Interviewer: The target is an Mce-associated membrane protein from Mumia, possibly a single domain of it: MTLIAWLLAVLGILQTADAAPWPERLAELDAARGRAFVQADASLLDRVYVAGSTERRADARLLRRYRDRDLELDQVRLEVRSVVVERRGDRTTVLRVVDRLAPVRVRSPGGRWTTLPADAPTERRVALRRTARGWRIAAIERLAG

The starting design is a minibinder of 69 residues: MSSSISKEDYLAIISLILMVYFSYALAGIDDDDDDDDDFEELYRRFKRNRKNSSMSFEEFKEAFRDFFR

Here is the predicted structure of the unmutated complex.
């Protein structure tokens, strides 16, 4: 085994390390988003979105409305049906995602849980940007349904 | 002034808001609430889940809008 063969193998490994599966990256971001609502902790949205994004601000506003009304949420989870890489660059990636929110349970303090059926899956375009702290969602565009 | 909005109807509206918001990523829906076509579809979804509810379309819109005020 020559030194050159080892160097080529290492270079190959480094190249594949940047090709991490996008469904897994998206699932981690979606899980952090759901936890922000379950835990009523808007700071978790900084693990989801690029700084200053419109989507972060919208989620934070919605979360405040739930918290101000003392509403409790359980199992806020996106069920992903498909993830397709539409475009990939060095610092940006665009995904086409078909998903739905799993049935959400909500209650007032001291009340019983109320559950709604999940919605039908919808398609959206998710733009991600690589930041110093990892990949973050930069924009979401709902595709016409 | 009636307090006829049931707890079940209120929680169903609250849950619908979350589902629509996460599913559609509609950042603008809570900033622009004058479009009745959007509310008609939301009301149909509400009534499918709360078939016995007596809440009118206008009461539904007011409850939905009040959540964002």
């Amino acid at each position: 085994m020559t030194l050159i063969a080892w160097l080529l193998a290492v270079l190959g490994i480094l190249q594949t390390a940047d090709a991490a599966p996008w469904p897994e990256r998206l699932a981690e971001l979606d899980a952090a988003r759901g936890r922000a609502f379950v835990q009523a902790d808007a700071s978790l949205l900084d693990r989801v979105y690029v700084a200053g994004s419109t989507e972060r601000r919208a989620d934070a506003r919605l979360l405040r409305r739930y918290r101000d009304r003392d509403l409790e949420l359980d199992q806020v989870r996106l069920e992903v049906r498909s993830v397709v890489v539409e475009r990939r660059g060095d610092r940006t990636t665009v995904l086409r995602v078909v998903d739905r929110l799993a049935p959400v349970r909500v209650r007032s303090p001291g009340g019983r849980w109320t559950t709604l059926p999940a919605d039908a899956p919808t398609e959206r375009r998710v733009a991600l940007r690589r930041t110093a702290r990892g990949w973050r969602i930069a924009a979401i565009e709902r595709l016409a349904g | 002034m009636s307090s006829s909005i049931s707890k079940e109807d209120y929680l169903a509206i609250i849950s619908l808001i979350l589902m629509v918001y996460f599913s559609y990523a509609l950042a603008g829906i809570d900033d622009d609430d004058d479009d009745d076509d959007d509310f008609e579809e939301l009301y149909r979804r509400f009534k499918r889940n709360r078939k016995n509810s007596s809440m009118s379309f206008e009461e539904f819109k007011e409850a939905f809008r009040d959540f964002f005020r």

Where do they meet?

Designer: Every structure and outcome here is a prediction, with no binding measurements behind it. The binder's first helix lies across a largely hydrophobic target surface that includes Phe37, Tyr66, Leu101, Val104 and Leu116, bordered by charged residues such as Arg33, Asp59 and Asp119. The binder's second helix reaches target Asp119, and its third meets the target helix carrying Arg65 and Arg69.

Interviewer: What happens with valine in place of the binder's Leu18 and leucine in place of Phe68?

Designer: Predicted affinity falls. Leu18 sits among target Phe37, Tyr66, Leu73, Leu101 and Val104, while Phe68 touches target Leu62. Shorter valine may underfill that hydrophobic pocket, but the variant cannot be placed reliably, and either mutation could be responsible.

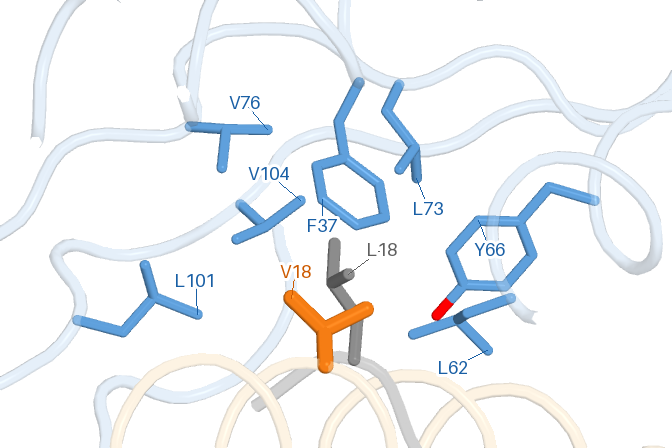
Valine in place of Leu18 near target Phe37, Tyr66 and Leu101, with the old side chain gray, the new one orange and target residues blue. These views use one predicted model apiece and draw its polar contacts as dashes; the text counts only contacts that most of the models share.

Interviewer: And lysine in place of both Leu16 and Ala25, with phenylalanine in place of Arg45?

Designer: The predicted effect is strongly negative, leaving no dependable binding position. Leu16 has no consistent target partner, but loop residue Ala25 touches target Ile140, and Arg45 forms a salt bridge with target Asp119. Losing that charge pair or bringing lysine beside a hydrophobic residue could each be costly.

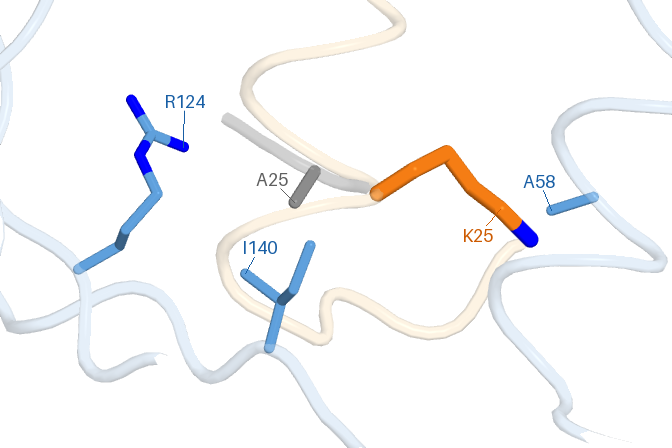
Lysine in place of Ala25, overlaid on the earlier pose near target Ala58, Arg124 and Ile140.

Interviewer: How about phenylalanine in place of Tyr24 and glutamine in place of Phe67?

Designer: That variant underperforms badly in silico, and its placement is uncertain. Tyr24 rests against target Thr122 and Arg142. Phe67, in the third helix, lies against target Leu62, Arg65, Tyr66 and Arg69. Polar glutamine probably replaces that broad ring poorly, though the lost tyrosine hydroxyl may also matter.

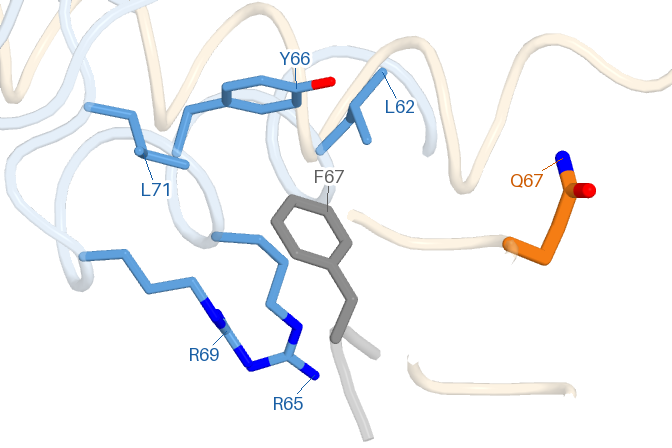
Glutamine in place of Phe67, overlaid on the earlier pose near target Leu62, Tyr66 and Arg69.

Interviewer: Leucine in place of Glu8, tyrosine in place of Phe22 and lysine in place of Arg45?

Designer: Together they are expected to hurt greatly. Phe22 nestles among target Arg33, Phe37, Val76 and Leu101, where an added hydroxyl might be buried without a partner. Lysine keeps Arg45's charge but has less reach, and Glu8 has no regular contact to lose. With no trustworthy model of the complex, the cause stays open.

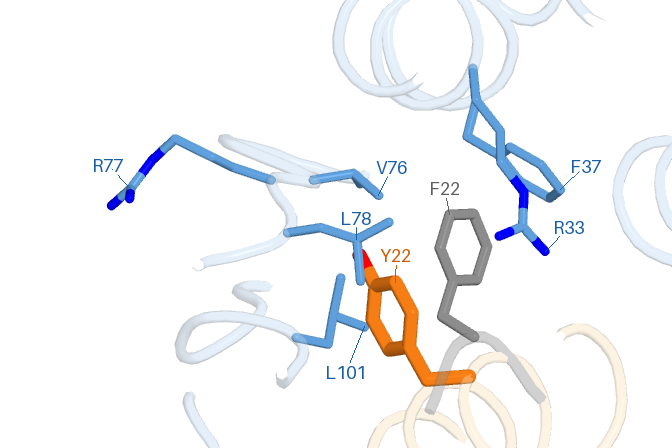
Tyrosine in place of Phe22, overlaid on the earlier pose near target Arg33, Phe37 and Leu101.

Interviewer: What about just glutamine in place of Glu8?

Designer: Predicted affinity is essentially unchanged, so the starting design stays. Neither side chain engages the target consistently, which suggests this charge early in the first helix matters little.

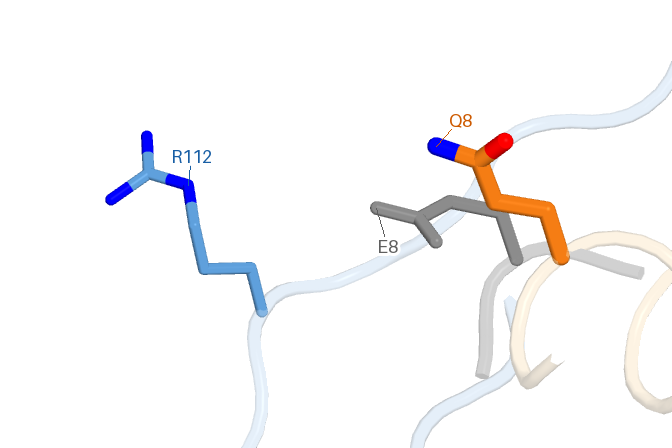
Glutamine in place of Glu8, shown with target Arg112.

Interviewer: Tryptophan in place of Tyr10 and isoleucine in place of Ser15?

Designer: Predicted affinity falls sharply, with no clear binding arrangement. Tyr10 only grazes target Arg69 and Leu71, while Ser15 faces target Leu116. Both replacements are larger, so crowding may keep the helix from seating.

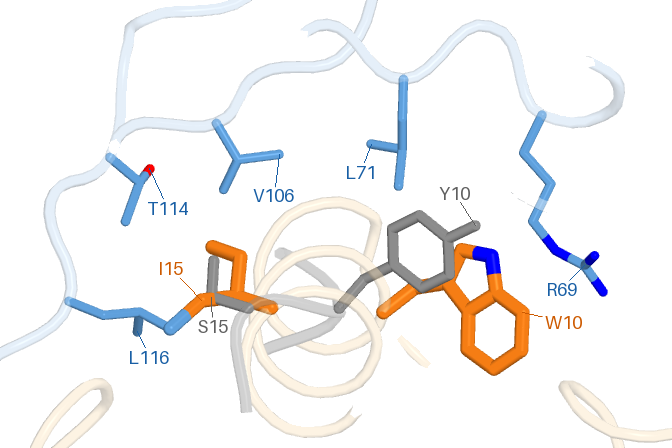
Tryptophan in place of Tyr10 and isoleucine in place of Ser15, near target Arg69, Leu71 and Leu116.

Interviewer: Alanine in place of Ser15 and asparagine in place of Ser23?

Designer: The predicted effect is strongly positive, making this the best design so far. Ala15 keeps serine's contact with target Leu116 and adds Val104; a small, nonpolar helix former plausibly suits that patch. At the helix's end, Asn23 trades backbone hydrogen bonds with target Thr122 and Arg124 for one with Arg142, and also hydrogen bonds to target Asp119. Binder Leu11, Leu16 and Met19 gain contacts too. The credit belongs to the pair.

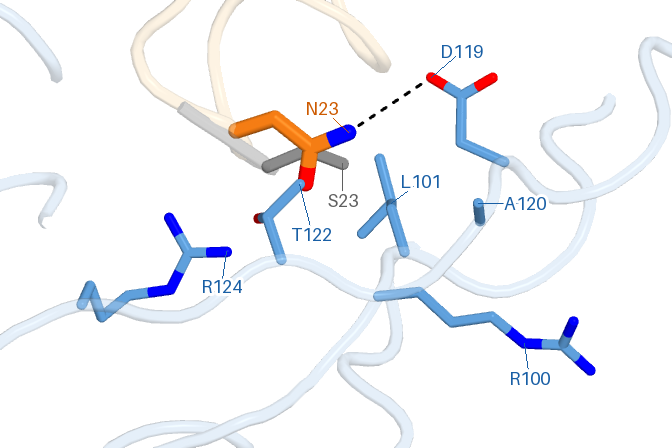
Asparagine in place of Ser23, near target Asp119, Thr122 and Arg124.

Interviewer: On that design, what does leucine in place of Asn49 do?

Designer: It underperforms in silico. From the second helix, Asn49 touches target Leu116 and Pro117, whereas leucine keeps only Pro117. Binder Tyr21 also loses hydrogen bonds to the backbone of target Ala58 and Asp59, so the cost may involve a shift across the interface.

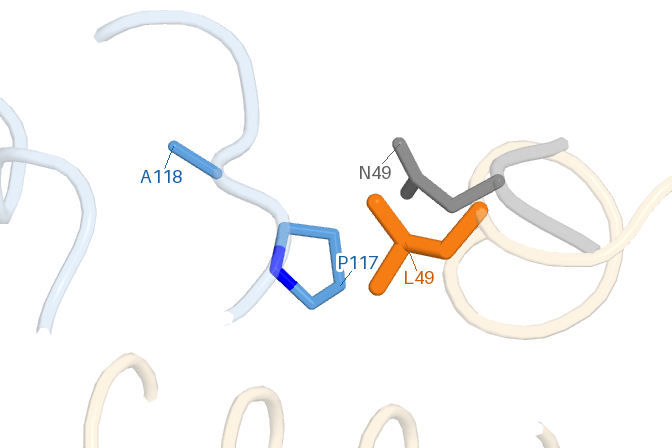
Leucine in place of Asn49 near target Pro117 and Ala118, with the old binder overlaid on the new pose.

Interviewer: Tryptophan in place of Phe22, phenylalanine in place of Tyr24 and serine in place of Phe67?

Designer: This combination is expected to hurt severely and yields no convincing complex. Tryptophan may overfill Phe22's pocket, which now includes target Leu78. Tyr24, beside target Ile140 and Arg142, loses its hydroxyl, and serine gives up Phe67's ring against the target helix. Their separate effects are unknown.

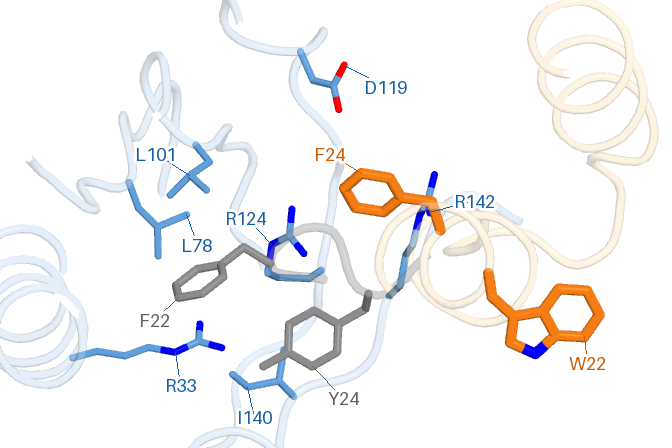
Tryptophan in place of Phe22 and phenylalanine in place of Tyr24, overlaid on the earlier pose near target Arg33, Leu78 and Arg142.

Interviewer: Alanine in place of Ile14?

Designer: Predicted affinity rises, and this becomes the best design so far. Alanine gives up isoleucine's packing against target Tyr66 and Leu71 but keeps the backbone hydrogen bond with Tyr66. Binder Tyr10 and Phe67 now lean on target Leu71, so the smaller residue may let its neighbors settle closer.

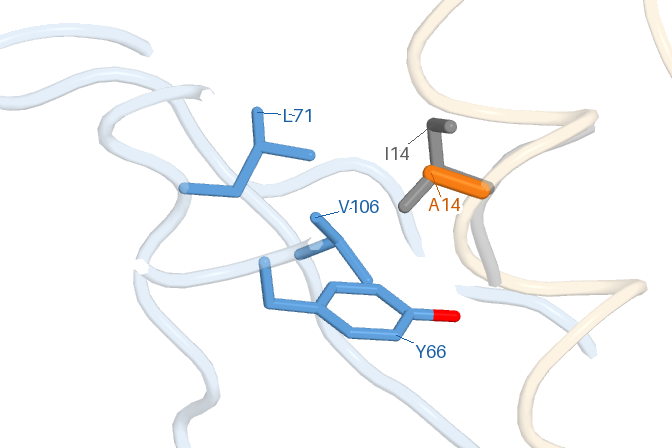
Alanine in place of Ile14, near target Tyr66, Leu71 and Val106.

Interviewer: Phenylalanine in place of Leu16?

Designer: The predicted effect is neutral, so leucine stays. Either residue touches target Leu116. Binder Asn23 gains contacts while Met19 loses some, perhaps an even trade.

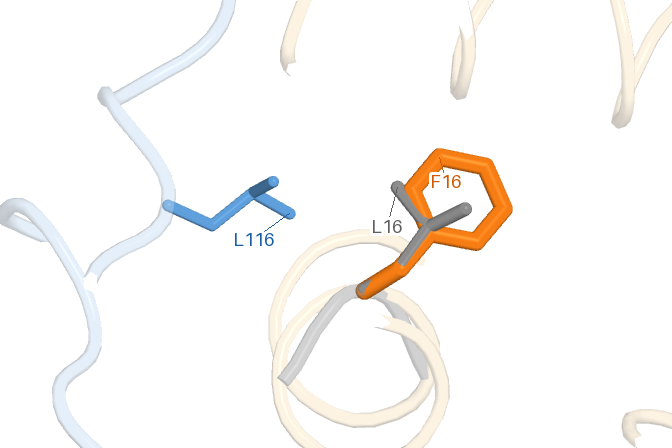
Phenylalanine in place of Leu16, beside target Leu116.

Interviewer: Leucine in place of both Ala14 and Met19, with phenylalanine in place of Tyr21?

Designer: The variant underperforms by a wide margin in silico. The binder shifts, and Leu14 meets target Leu116 instead of Tyr66. Met19 spans target Val104 and Leu116 through Asp119, but leucine retains only Asp119. Phe21 lacks the hydroxyl and loses Tyr21's hydrogen bonds with target Asp59. Any of these could contribute.

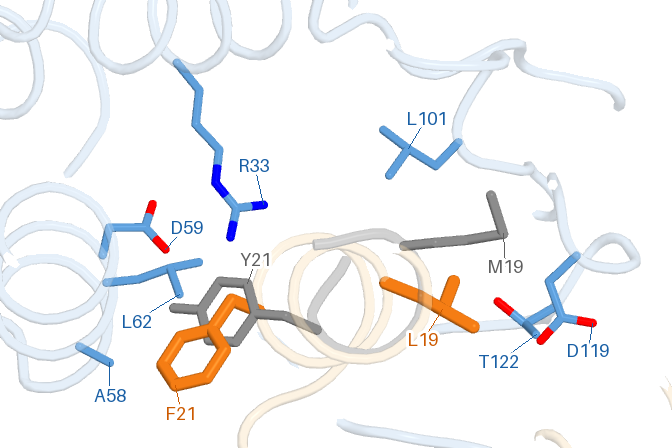
Phenylalanine in place of Tyr21 and leucine in place of Met19, near target Asp59, Leu62 and Asp119.

Interviewer: Isoleucine in place of Ala14 and glutamine in place of Phe67?

Designer: Predicted affinity drops steeply, and the binder finds no reliable position. This undoes the favorable alanine mutation and removes the ring lying against target Arg65, Tyr66, Arg69 and Leu71. Earlier designs dock well with Ile14, so suspicion falls mainly on losing Phe67.

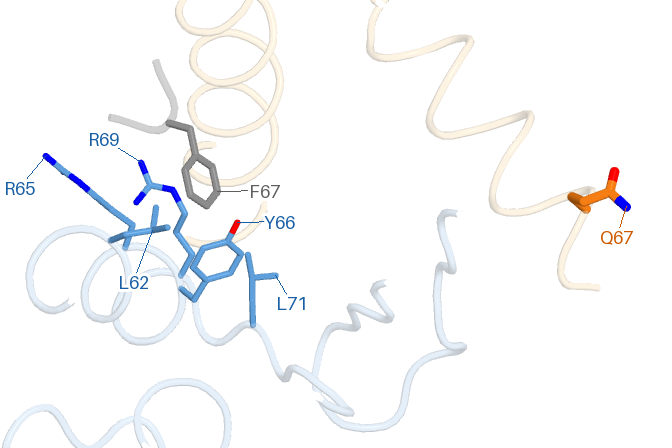
Glutamine in place of Phe67, overlaid on the earlier pose near target Arg65, Tyr66 and Leu71.

Interviewer: Arginine in place of Leu18, phenylalanine in place of Tyr21 and tryptophan in place of Phe22?

Designer: The predicted effect is heavily negative, with the complex left unresolved. In the existing arrangement, arginine would bury a charge near target Phe37 and Leu101, tryptophan could crowd the adjoining pocket, and phenylalanine could not supply Tyr21's hydroxyl to target Asp59. All are plausible costs.

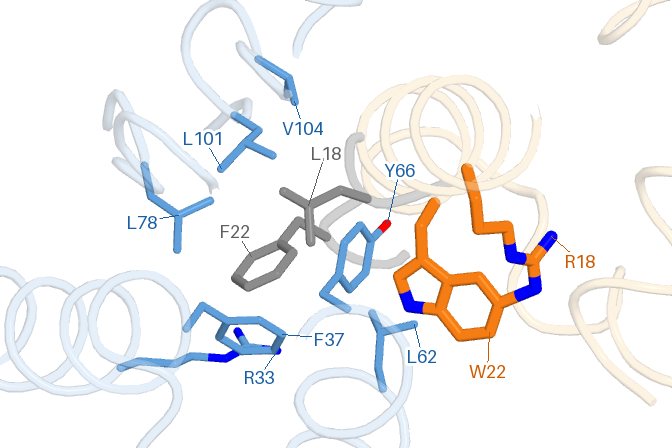
Arginine in place of Leu18 and tryptophan in place of Phe22, overlaid on the earlier pose near target Phe37, Tyr66 and Leu101.

Interviewer: Valine in place of Ala14?

Designer: It performs about equally in silico, and alanine stays. Valine keeps the backbone bond with target Tyr66 and reaches Leu71 and Val106, but binder Tyr10 and Phe67 lose their hold on Leu71. There seems to be room for valine, without a net gain.

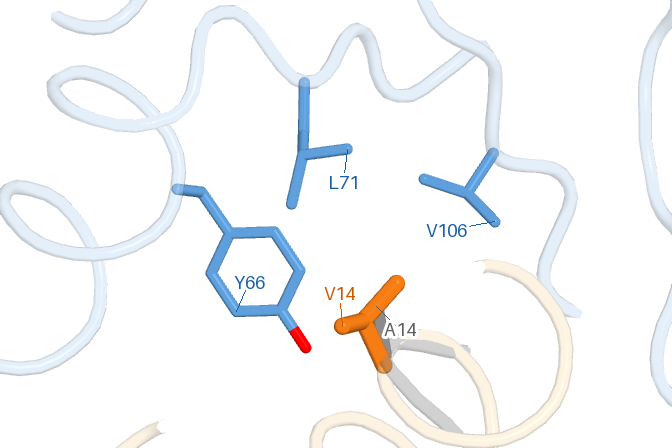
Valine in place of Ala14, near target Tyr66, Leu71 and Val106.

Interviewer: Tyrosine in place of both Leu11 and the binder's own Arg69?

Designer: Predicted affinity holds level, so neither is kept. Tyr11 retains leucine's contacts with target Arg107 and Thr114, adds Leu71 and Val106, and hydrogen bonds to Ser108. The binder's terminal residue keeps its backbone bond with target Arg65. The contacts don't explain why this richer interface brings no benefit.

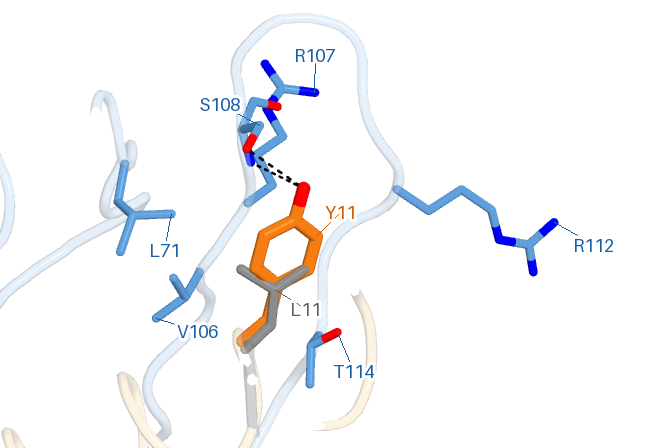
Tyrosine in place of Leu11, near target Val106, Ser108 and Thr114.

Interviewer: Aspartate in place of Glu8, glutamine in place of Met19 and leucine in place of Phe68?

Designer: These are expected to help, giving the best design so far. Gln19 touches less of the target than methionine but stays against Leu116 and Asp119 and adds a hydrogen bond to the Pro117 backbone. An amide may suit that polar loop edge. Asp8 just brushes target Thr114, and Leu68 preserves the backbone bond with target Arg65. No single mutation can claim the gain.

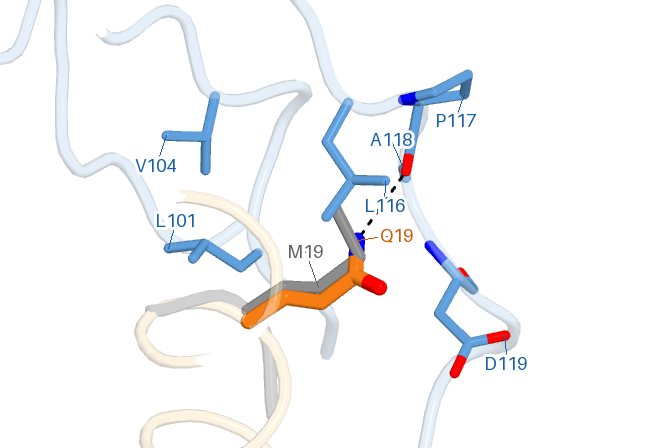
Glutamine in place of Met19, near target Leu116, Pro117 and Asp119.

Interviewer: Isoleucine in place of Ala27?

Designer: It is expected to make little difference, and alanine stays. Neither residue holds the target from this loop position, although contacts rearrange around binder Gln19, Asn23 and Tyr24.

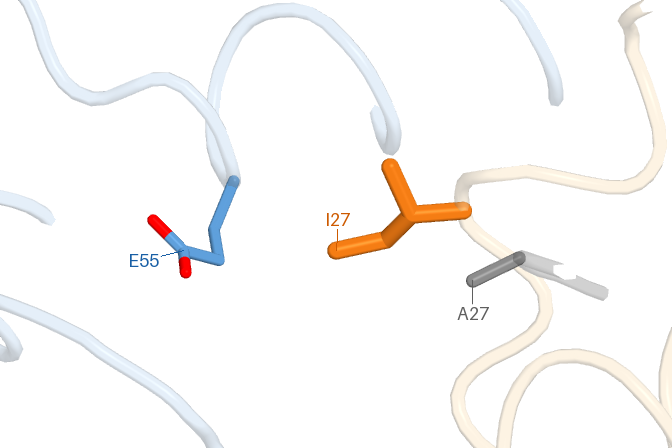
Isoleucine in place of Ala27 near target Glu55, with the old binder overlaid on the new pose.

Interviewer: Which design is best overall?

Designer: The one carrying Asp8, Ala14, Ala15, Gln19, Asn23 and Leu68. It far outperforms the start in silico and has a confidently modelled interface: MSSSISKDDYLAIAALILQVYFNYALAGIDDDDDDDDDFEELYRRFKRNRKNSSMSFEEFKEAFRDFLR

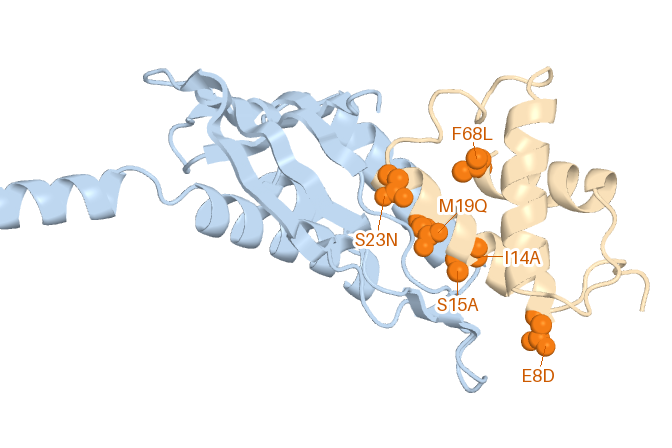
The final complex, with the target pale blue, the binder pale orange and side chains that differ from the start as orange spheres.

Interviewer: So what does this target want from a binder?

Designer: The predictions favor a helix anchored by Leu18 and Phe22 in the hydrophobic surface around target Phe37 and Leu101, with small residues at binder positions 14 and 15. Phe67 supplies another ring against target Tyr66 and Leu71. Around that core they favor polar partners: Tyr21 for target Asp59, Tyr24 for target Arg33, Arg45 for target Asp119, and amides at binder positions 19, 23 and 49.

They argue against resizing or charging the central anchors, adding bulk at position 15, stripping Tyr21's hydroxyl or making position 67 polar, though those warnings rest on combined mutations. Larger hydrophobic residues at binder positions 16, 27 and 49 bring no predicted gain, and extra contacts alone do not ensure one.